Design review of a minibinder against a hemerythrin-like domain-containing protein

Target, a hemerythrin-like domain-containing protein from the Terrabacteria group (possibly one domain of it): MEQATLGKALELEHRQIDGGIESYLAAADGEAADPAPLRTALAGLRRHIYLEEQFLFPPLQAAGLMGPIFVMLREHGALWRAMDAVEALPSSPLGTTAIRDACTALLALLDAHNSKEEPIIYTQADKVLDAAASAELLDFLAQGTVPDGWVCAAV

Starting minibinder, 68 residues: RRLTDAERDRAIVRSQARGLVAMADDEQTVRDFFAQFLARYGGRRRIRRIGEREQRRALAIIRRRAAQ

The site centres on a target helix carrying Met66, Gly67, Pro68, Phe70, Val71, Met72, Arg74 and Glu75, with Gly64 and Leu65 in the preceding loop and Lys116 and Ile120 on another helix. It is largely nonpolar, with charged groups toward one end. The binder meets it with its first two helices and the loop between them. All structures and effects on binding described here are a model's predictions, plausible but not measured.

The first design changes binder glutamine 16 to arginine, leucine 20 to glutamine and phenylalanine 37 to leucine. Gln16 hydrogen-bonds to the target backbone at Gly64, Met66 and Gly67, Leu20 grazes Gly67, Pro68 and Val71, and Phe37 rests on Met66. Together the mutations are predicted to weaken binding greatly, and no reliable pose emerges. Disturbed hydrogen bonds and reduced nonpolar surface could both contribute.

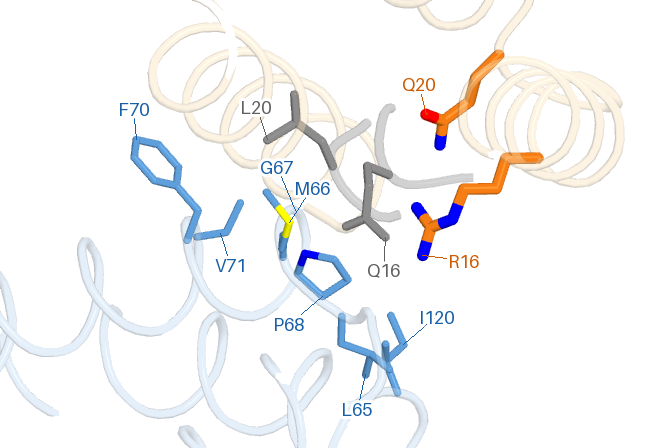
Glutamine 16 to arginine and leucine 20 to glutamine, overlaid on the earlier pose near target Met66, Gly67 and Val71, with old side chains gray, new ones orange and target residues blue. Each close-up shows one of several predicted models, with close polar atoms joined by dashes; the discussion ignores those that don't recur across predictions.

The next design takes glutamine 16 to lysine, leucine 20 to glutamate and methionine 23 to phenylalanine. Gln16 and Leu20 lie by target Gly67, while Met23, late in helix 1, nestles among Pro68, Val71, Met72, Lys116, Ile120 and Ile121. This is expected to reduce affinity sharply. The binder cannot be placed with confidence, perhaps because a charge now faces nonpolar surface and a rigid ring replaces a flexible chain.

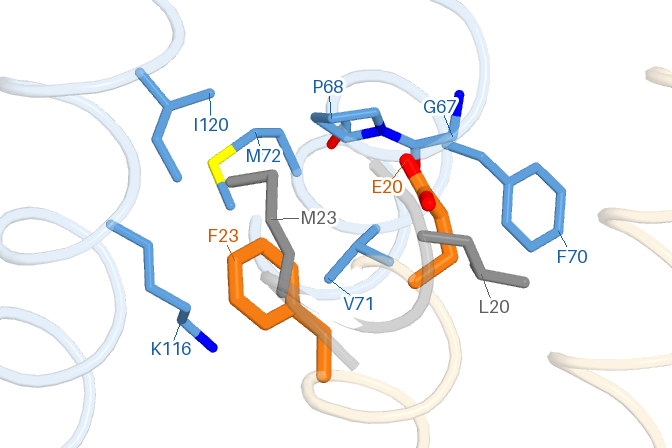
Methionine 23 to phenylalanine and leucine 20 to glutamate, near target Gly67, Pro68, Val71 and Ile120.

Alanine 24 to glycine is paired with phenylalanine 33 to isoleucine. In the binder's loop, Ala24 skims target Val71, and in helix 2, Phe33 covers Met66, Gly67 and Phe70. The pair is predicted to diminish binding greatly, leaving no dependable pose. Glycine may loosen the loop, and isoleucine lacks the ring's broad face.

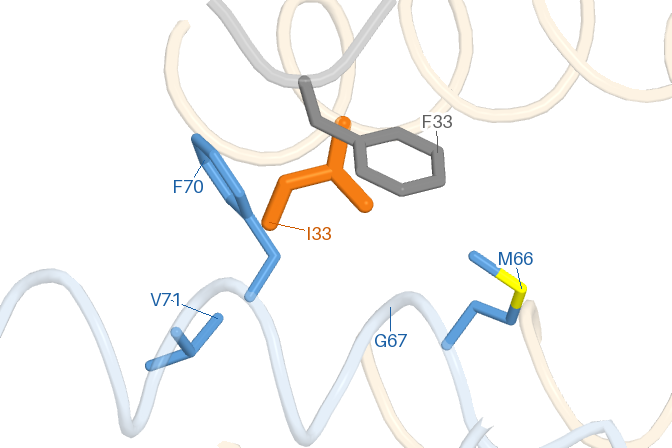
Phenylalanine 33 to isoleucine, beside target Met66, Gly67 and Phe70.

Another design changes leucine 20 to arginine and tyrosine 41 to glutamate. Leu20 sits lightly over target Gly67, Pro68 and Val71, and Tyr41 in helix 2 leans on Met66. Binding is predicted to weaken markedly, so the starting design remains the current lead. There is no trustworthy pose, but both mutations bring charge toward a patch that offers little to pair with it.

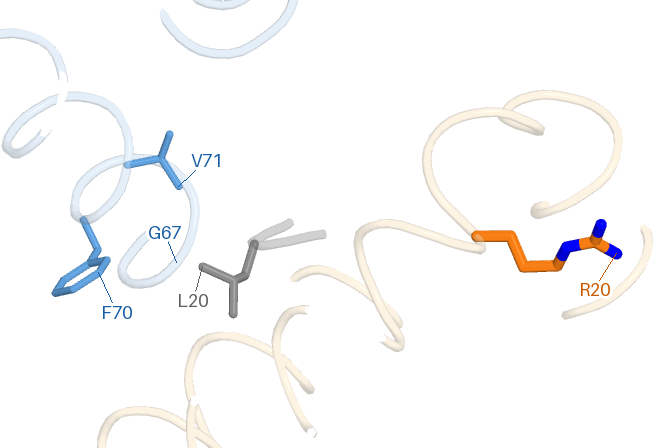
Leucine 20 to arginine, overlaid on the earlier pose near target Gly67, Phe70 and Val71.

Valine 13 to isoleucine, glutamine 16 to serine and glutamine 36 to glutamate come next. Val13 in helix 1 has no steady target contact, Gln16 bonds to the backbone at Gly64, Met66 and Gly67, and Gln36 in helix 2 lies against Phe70. The design is predicted to strengthen binding and becomes the current lead. Ser16 keeps the bonds to target Met66 and Gly67, while binder Glu36 and Thr29 now only graze Phe70. A short hydroxyl side chain may reach the backbone at less cost in flexibility, though the contacts show no obvious gain and no mutation is isolated.

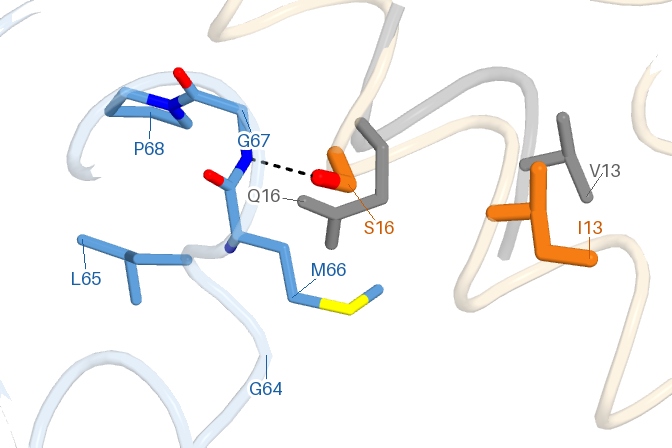
Glutamine 16 to serine and valine 13 to isoleucine, near target Gly64, Met66 and Gly67.

On this new background, a design changes leucine 20 to glutamine and threonine 29 to aspartate. Leu20 now rests on target Gly67, and Thr29 in helix 2 brushes Phe70, Val71 and Arg74. These mutations are expected to reduce affinity greatly, and the pose becomes uncertain. Any attraction between aspartate and Arg74 is probably outweighed by the cost of burying polar groups.

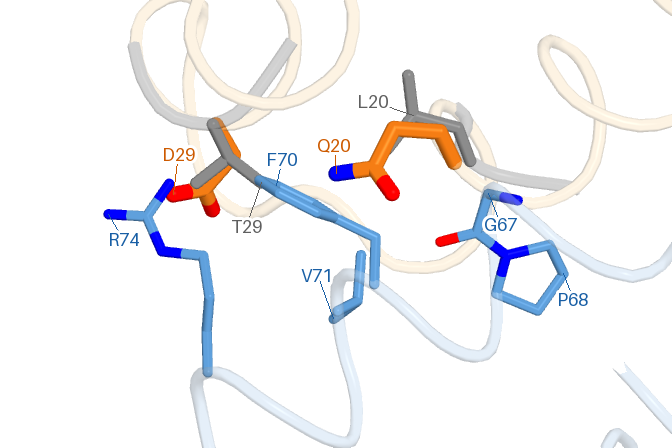
Leucine 20 to glutamine and threonine 29 to aspartate, overlaid on the earlier pose near target Gly67, Phe70 and Arg74.

Leucine 20 to isoleucine is combined with aspartate 32 to serine. Leu20 covers target Gly67, while Asp32 in helix 2 contacts Phe70 and forms a salt bridge with Arg74. The combination is predicted to weaken binding severely. Ile20 still meets Gly67, Ser32 still meets Phe70, and binder Tyr41 gains contact with Met66, but the salt bridge and Ser16's backbone bonds disappear. Besides the lost charge, isoleucine's branching near the backbone may nudge helix 1 out of place.

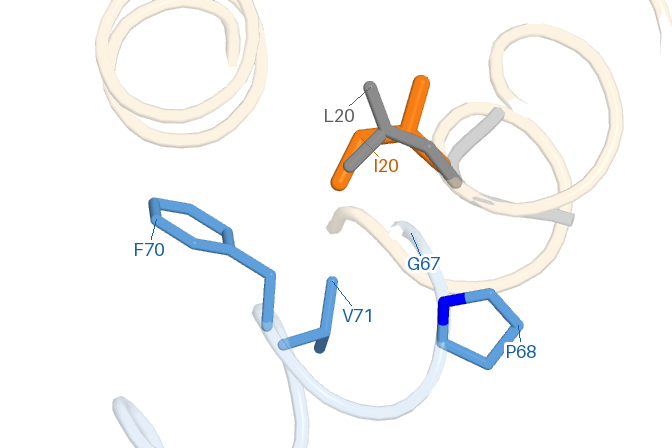
Leucine 20 to isoleucine, beside target Gly67, Pro68 and Val71.

The following design changes leucine 20 to asparagine and phenylalanine 33 to leucine. Both original residues press on target Gly67, and Phe33 also spans Met66 and Phe70. Affinity is expected to be much reduced. Asn20 scarcely reaches the target, Leu33 trades Met66 for Val71, and Ser16 loses its hold on Met66 and Gly67. Because glycine has no side chain, the binder probably has to supply the bulk that fills this spot.

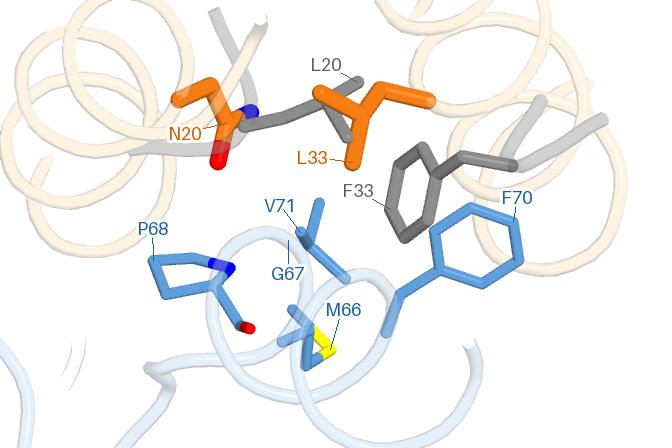
Phenylalanine 33 to leucine and leucine 20 to asparagine, near target Met66, Gly67, Phe70 and Val71.

Leucine 20 to glutamate, aspartate 25 to asparagine and glutamine 28 to tyrosine are made together. Leu20 lies on target Gly67, the loop residue Asp25 pairs with Lys116 while sitting near the like-charged Glu75, and Gln28 in helix 2 just reaches Arg74. The set is predicted to diminish binding sharply, with no credible pose. Removing the repulsion also removes a salt bridge, and a carboxylate over Gly67 is probably costly.

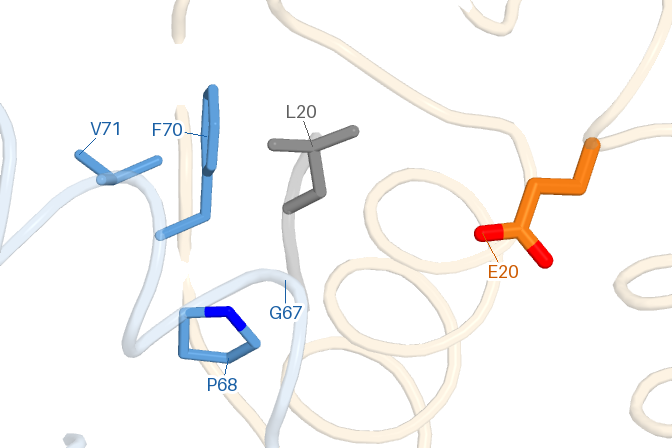
Leucine 20 to glutamate, overlaid on the earlier pose near target Gly67, Pro68 and Val71.

Next are phenylalanine 33 to leucine and glutamate 36 to lysine. Phe33 lies across target Met66, Gly67 and Phe70, whereas Glu36 only skims Phe70. This design is predicted to weaken binding greatly, and its placement is unresolved. The smaller side chain may fill the central patch poorly, and lysine could be repelled by target Arg74.

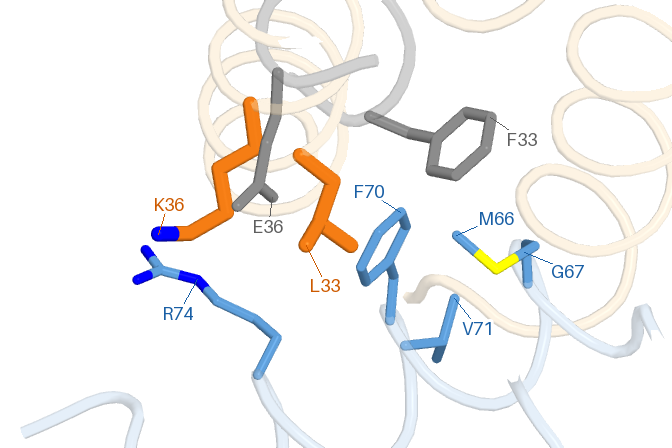
Phenylalanine 33 to leucine and glutamate 36 to lysine, near target Met66, Phe70 and Arg74.

A further design takes leucine 20 to histidine, aspartate 32 to tryptophan and phenylalanine 33 to glycine. Between them, the original residues cover target Met66, Gly67 and Phe70 and make the salt bridge to Arg74. The mutations are expected to reduce affinity substantially. The binder shifts: His20 lands on Met66, Trp32 finds no steady partner, Gly33 hardly meets Met66, and Phe37 and Tyr41 move onto Phe70. Ser16 also loses its bond to Met66. The original side chains probably help hold the helices in register.

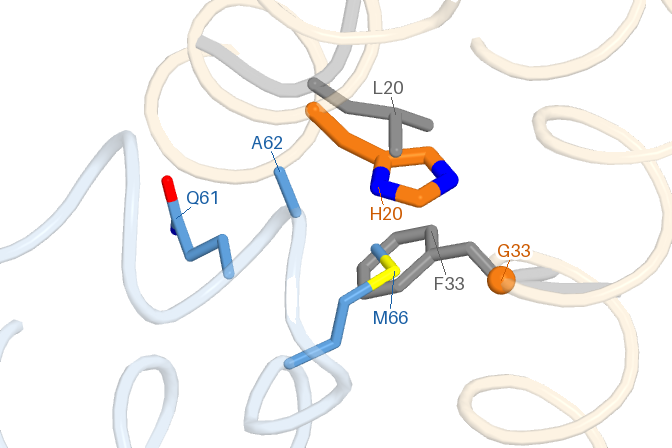
Leucine 20 to histidine and phenylalanine 33 to glycine, with the old binder overlaid on the new pose near target Gln61, Ala62 and Met66.

Methionine 23 to phenylalanine is then joined by alanine 24 to tryptophan. Met23 occupies the pocket around target Pro68, Val71 and Ile120, and Ala24 lightly contacts Val71. Binding is predicted to diminish greatly, and no pose is convincing. Adjacent aromatic rings may be too bulky where the binder turns against the target.

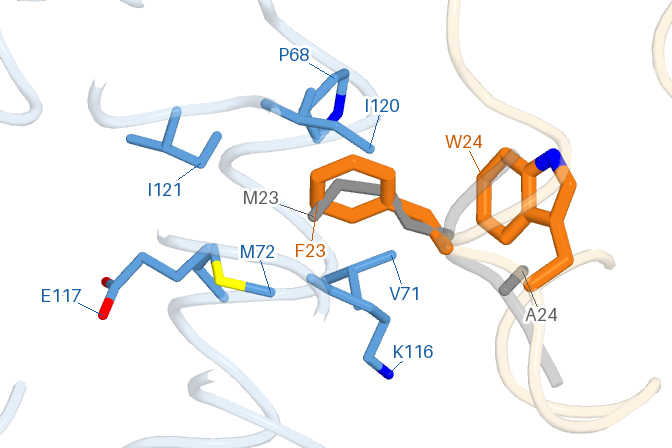
Methionine 23 to phenylalanine and alanine 24 to tryptophan, near target Val71, Met72, Lys116 and Ile120.

Methionine 23 to leucine is tried with glutamate 52 to leucine. Met23 reaches into the same pocket, while Glu52 in helix 3 has no steady target contact. The pair is predicted to boost binding, and both mutations pass into the current lead. Leu23 keeps target Pro68, Val71, Lys116 and Ile120, along with the backbone hydrogen bond to Lys116, but gives up Met72 and Ile121. Binder Thr29 settles back onto Phe70. Leucine may fit with less flexibility to lose, although Leu52, still away from the target, could contribute through the fold.

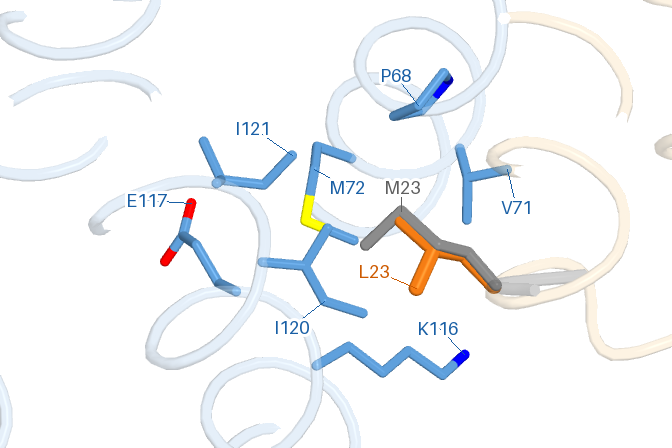
Methionine 23 to leucine, among target Pro68, Val71, Lys116 and Ile120.

The next design changes serine 16 to alanine, leucine 20 to methionine and aspartate 32 to glutamate. Ser16 bonds to the target backbone at Met66 and Gly67, Leu20 sits on Gly67, and Asp32 touches Phe70 and pairs with Arg74. It is predicted to weaken binding. Met20 adds Val71, Glu32 keeps the salt bridge, and binder Thr29 gains a hydrogen bond to Arg74. However, Ala16 loses the backbone bonds and Phe33 slips off Met66 and Gly67, losses that seem to outweigh the gains.

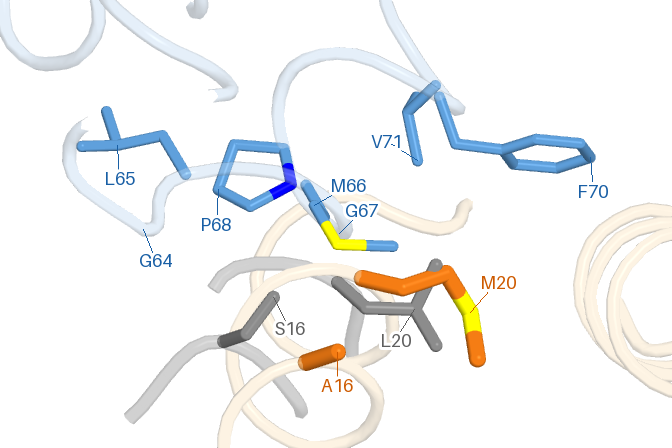
Leucine 20 to methionine and serine 16 to alanine, near target Met66, Gly67 and Val71.

Arginine 44 to asparagine and alanine 58 to serine alter a binder loop and helix 3, respectively. Neither original residue has a steady target contact. The design is expected to enhance affinity and becomes the current lead. The new residues also stay clear of the target, so contacts do not explain the result. An effect on the binder's own fold is possible.

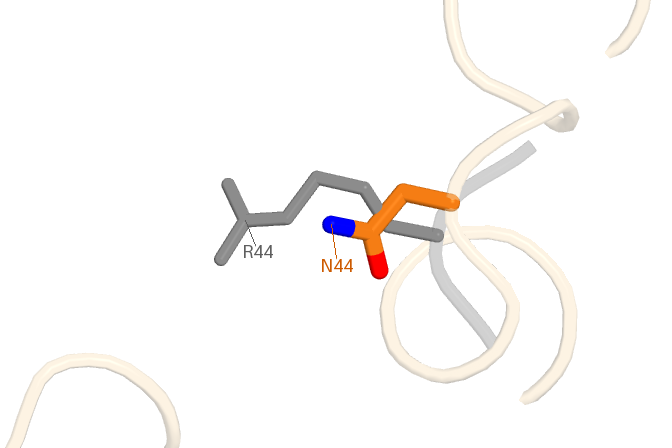
Arginine 44 to asparagine, with no target residue close enough to be drawn.

Isoleucine 12 to leucine is paired with aspartate 32 to serine. Ile12 in helix 1 grazes target Gly64 and Met66, and Asp32 meets Phe70 and bridges to Arg74. The mutations are predicted to diminish binding and are not kept. Leu12 has no steady contact, and Ser32 retains Phe70 without the salt bridge. The missing charge is a likely cause, since both designs with serine here fare poorly, though neither tests it alone.

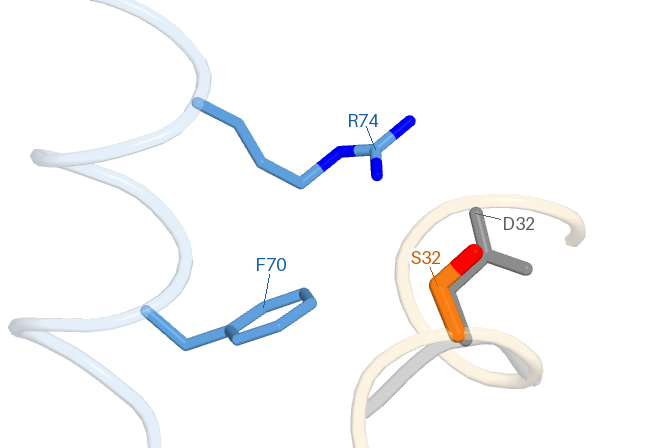
Aspartate 32 to serine, beside target Phe70 and Arg74.

The best design carries Ile13, Ser16, Leu23, Glu36, Asn44, Leu52 and Ser58, which together are predicted to strengthen binding greatly over the start. Its sequence is: RRLTDAERDRAIIRSSARGLVALADDEQTVRDFFAEFLARYGGNRRIRRIGLREQRRSLAIIRRRAAQ

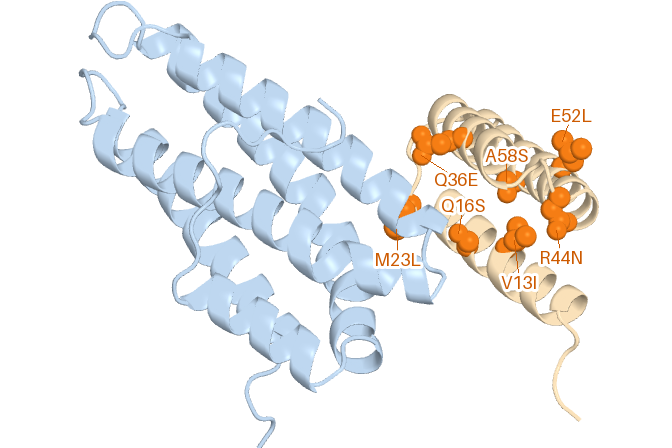
The whole final complex, with the target pale blue, the binder pale orange and side chains that differ from the start as orange spheres.

The predictions favor a close-fitting nonpolar centre with polar anchors on either side. In the confidently modelled final interface, binder Leu20 and Phe33 cover target Gly67, with Phe33 extending to Met66 and Phe70. Binder Phe37 rests on Met66 and Thr29 on Phe70, while an aliphatic residue at 23 fills the pocket by target Pro68, Val71 and Ile120. On one side, a small hydrogen-bonding residue at binder position 16 holds the backbone of Met66 and Gly67. On the other, acidic residues at 25 and 32 pair with target Lys116 and Arg74.

The predictions disfavor polar or charged residues at binder position 20, smaller side chains at 33, aromatic bulk at 23 and 24, basic residues or alanine at 16, and loss of the acid at 32. Even designs with isoleucine or methionine at 20 fall behind, so leucine is the safest choice there. Every design combines mutations, which makes these preferences inferences from patterns rather than isolated effects.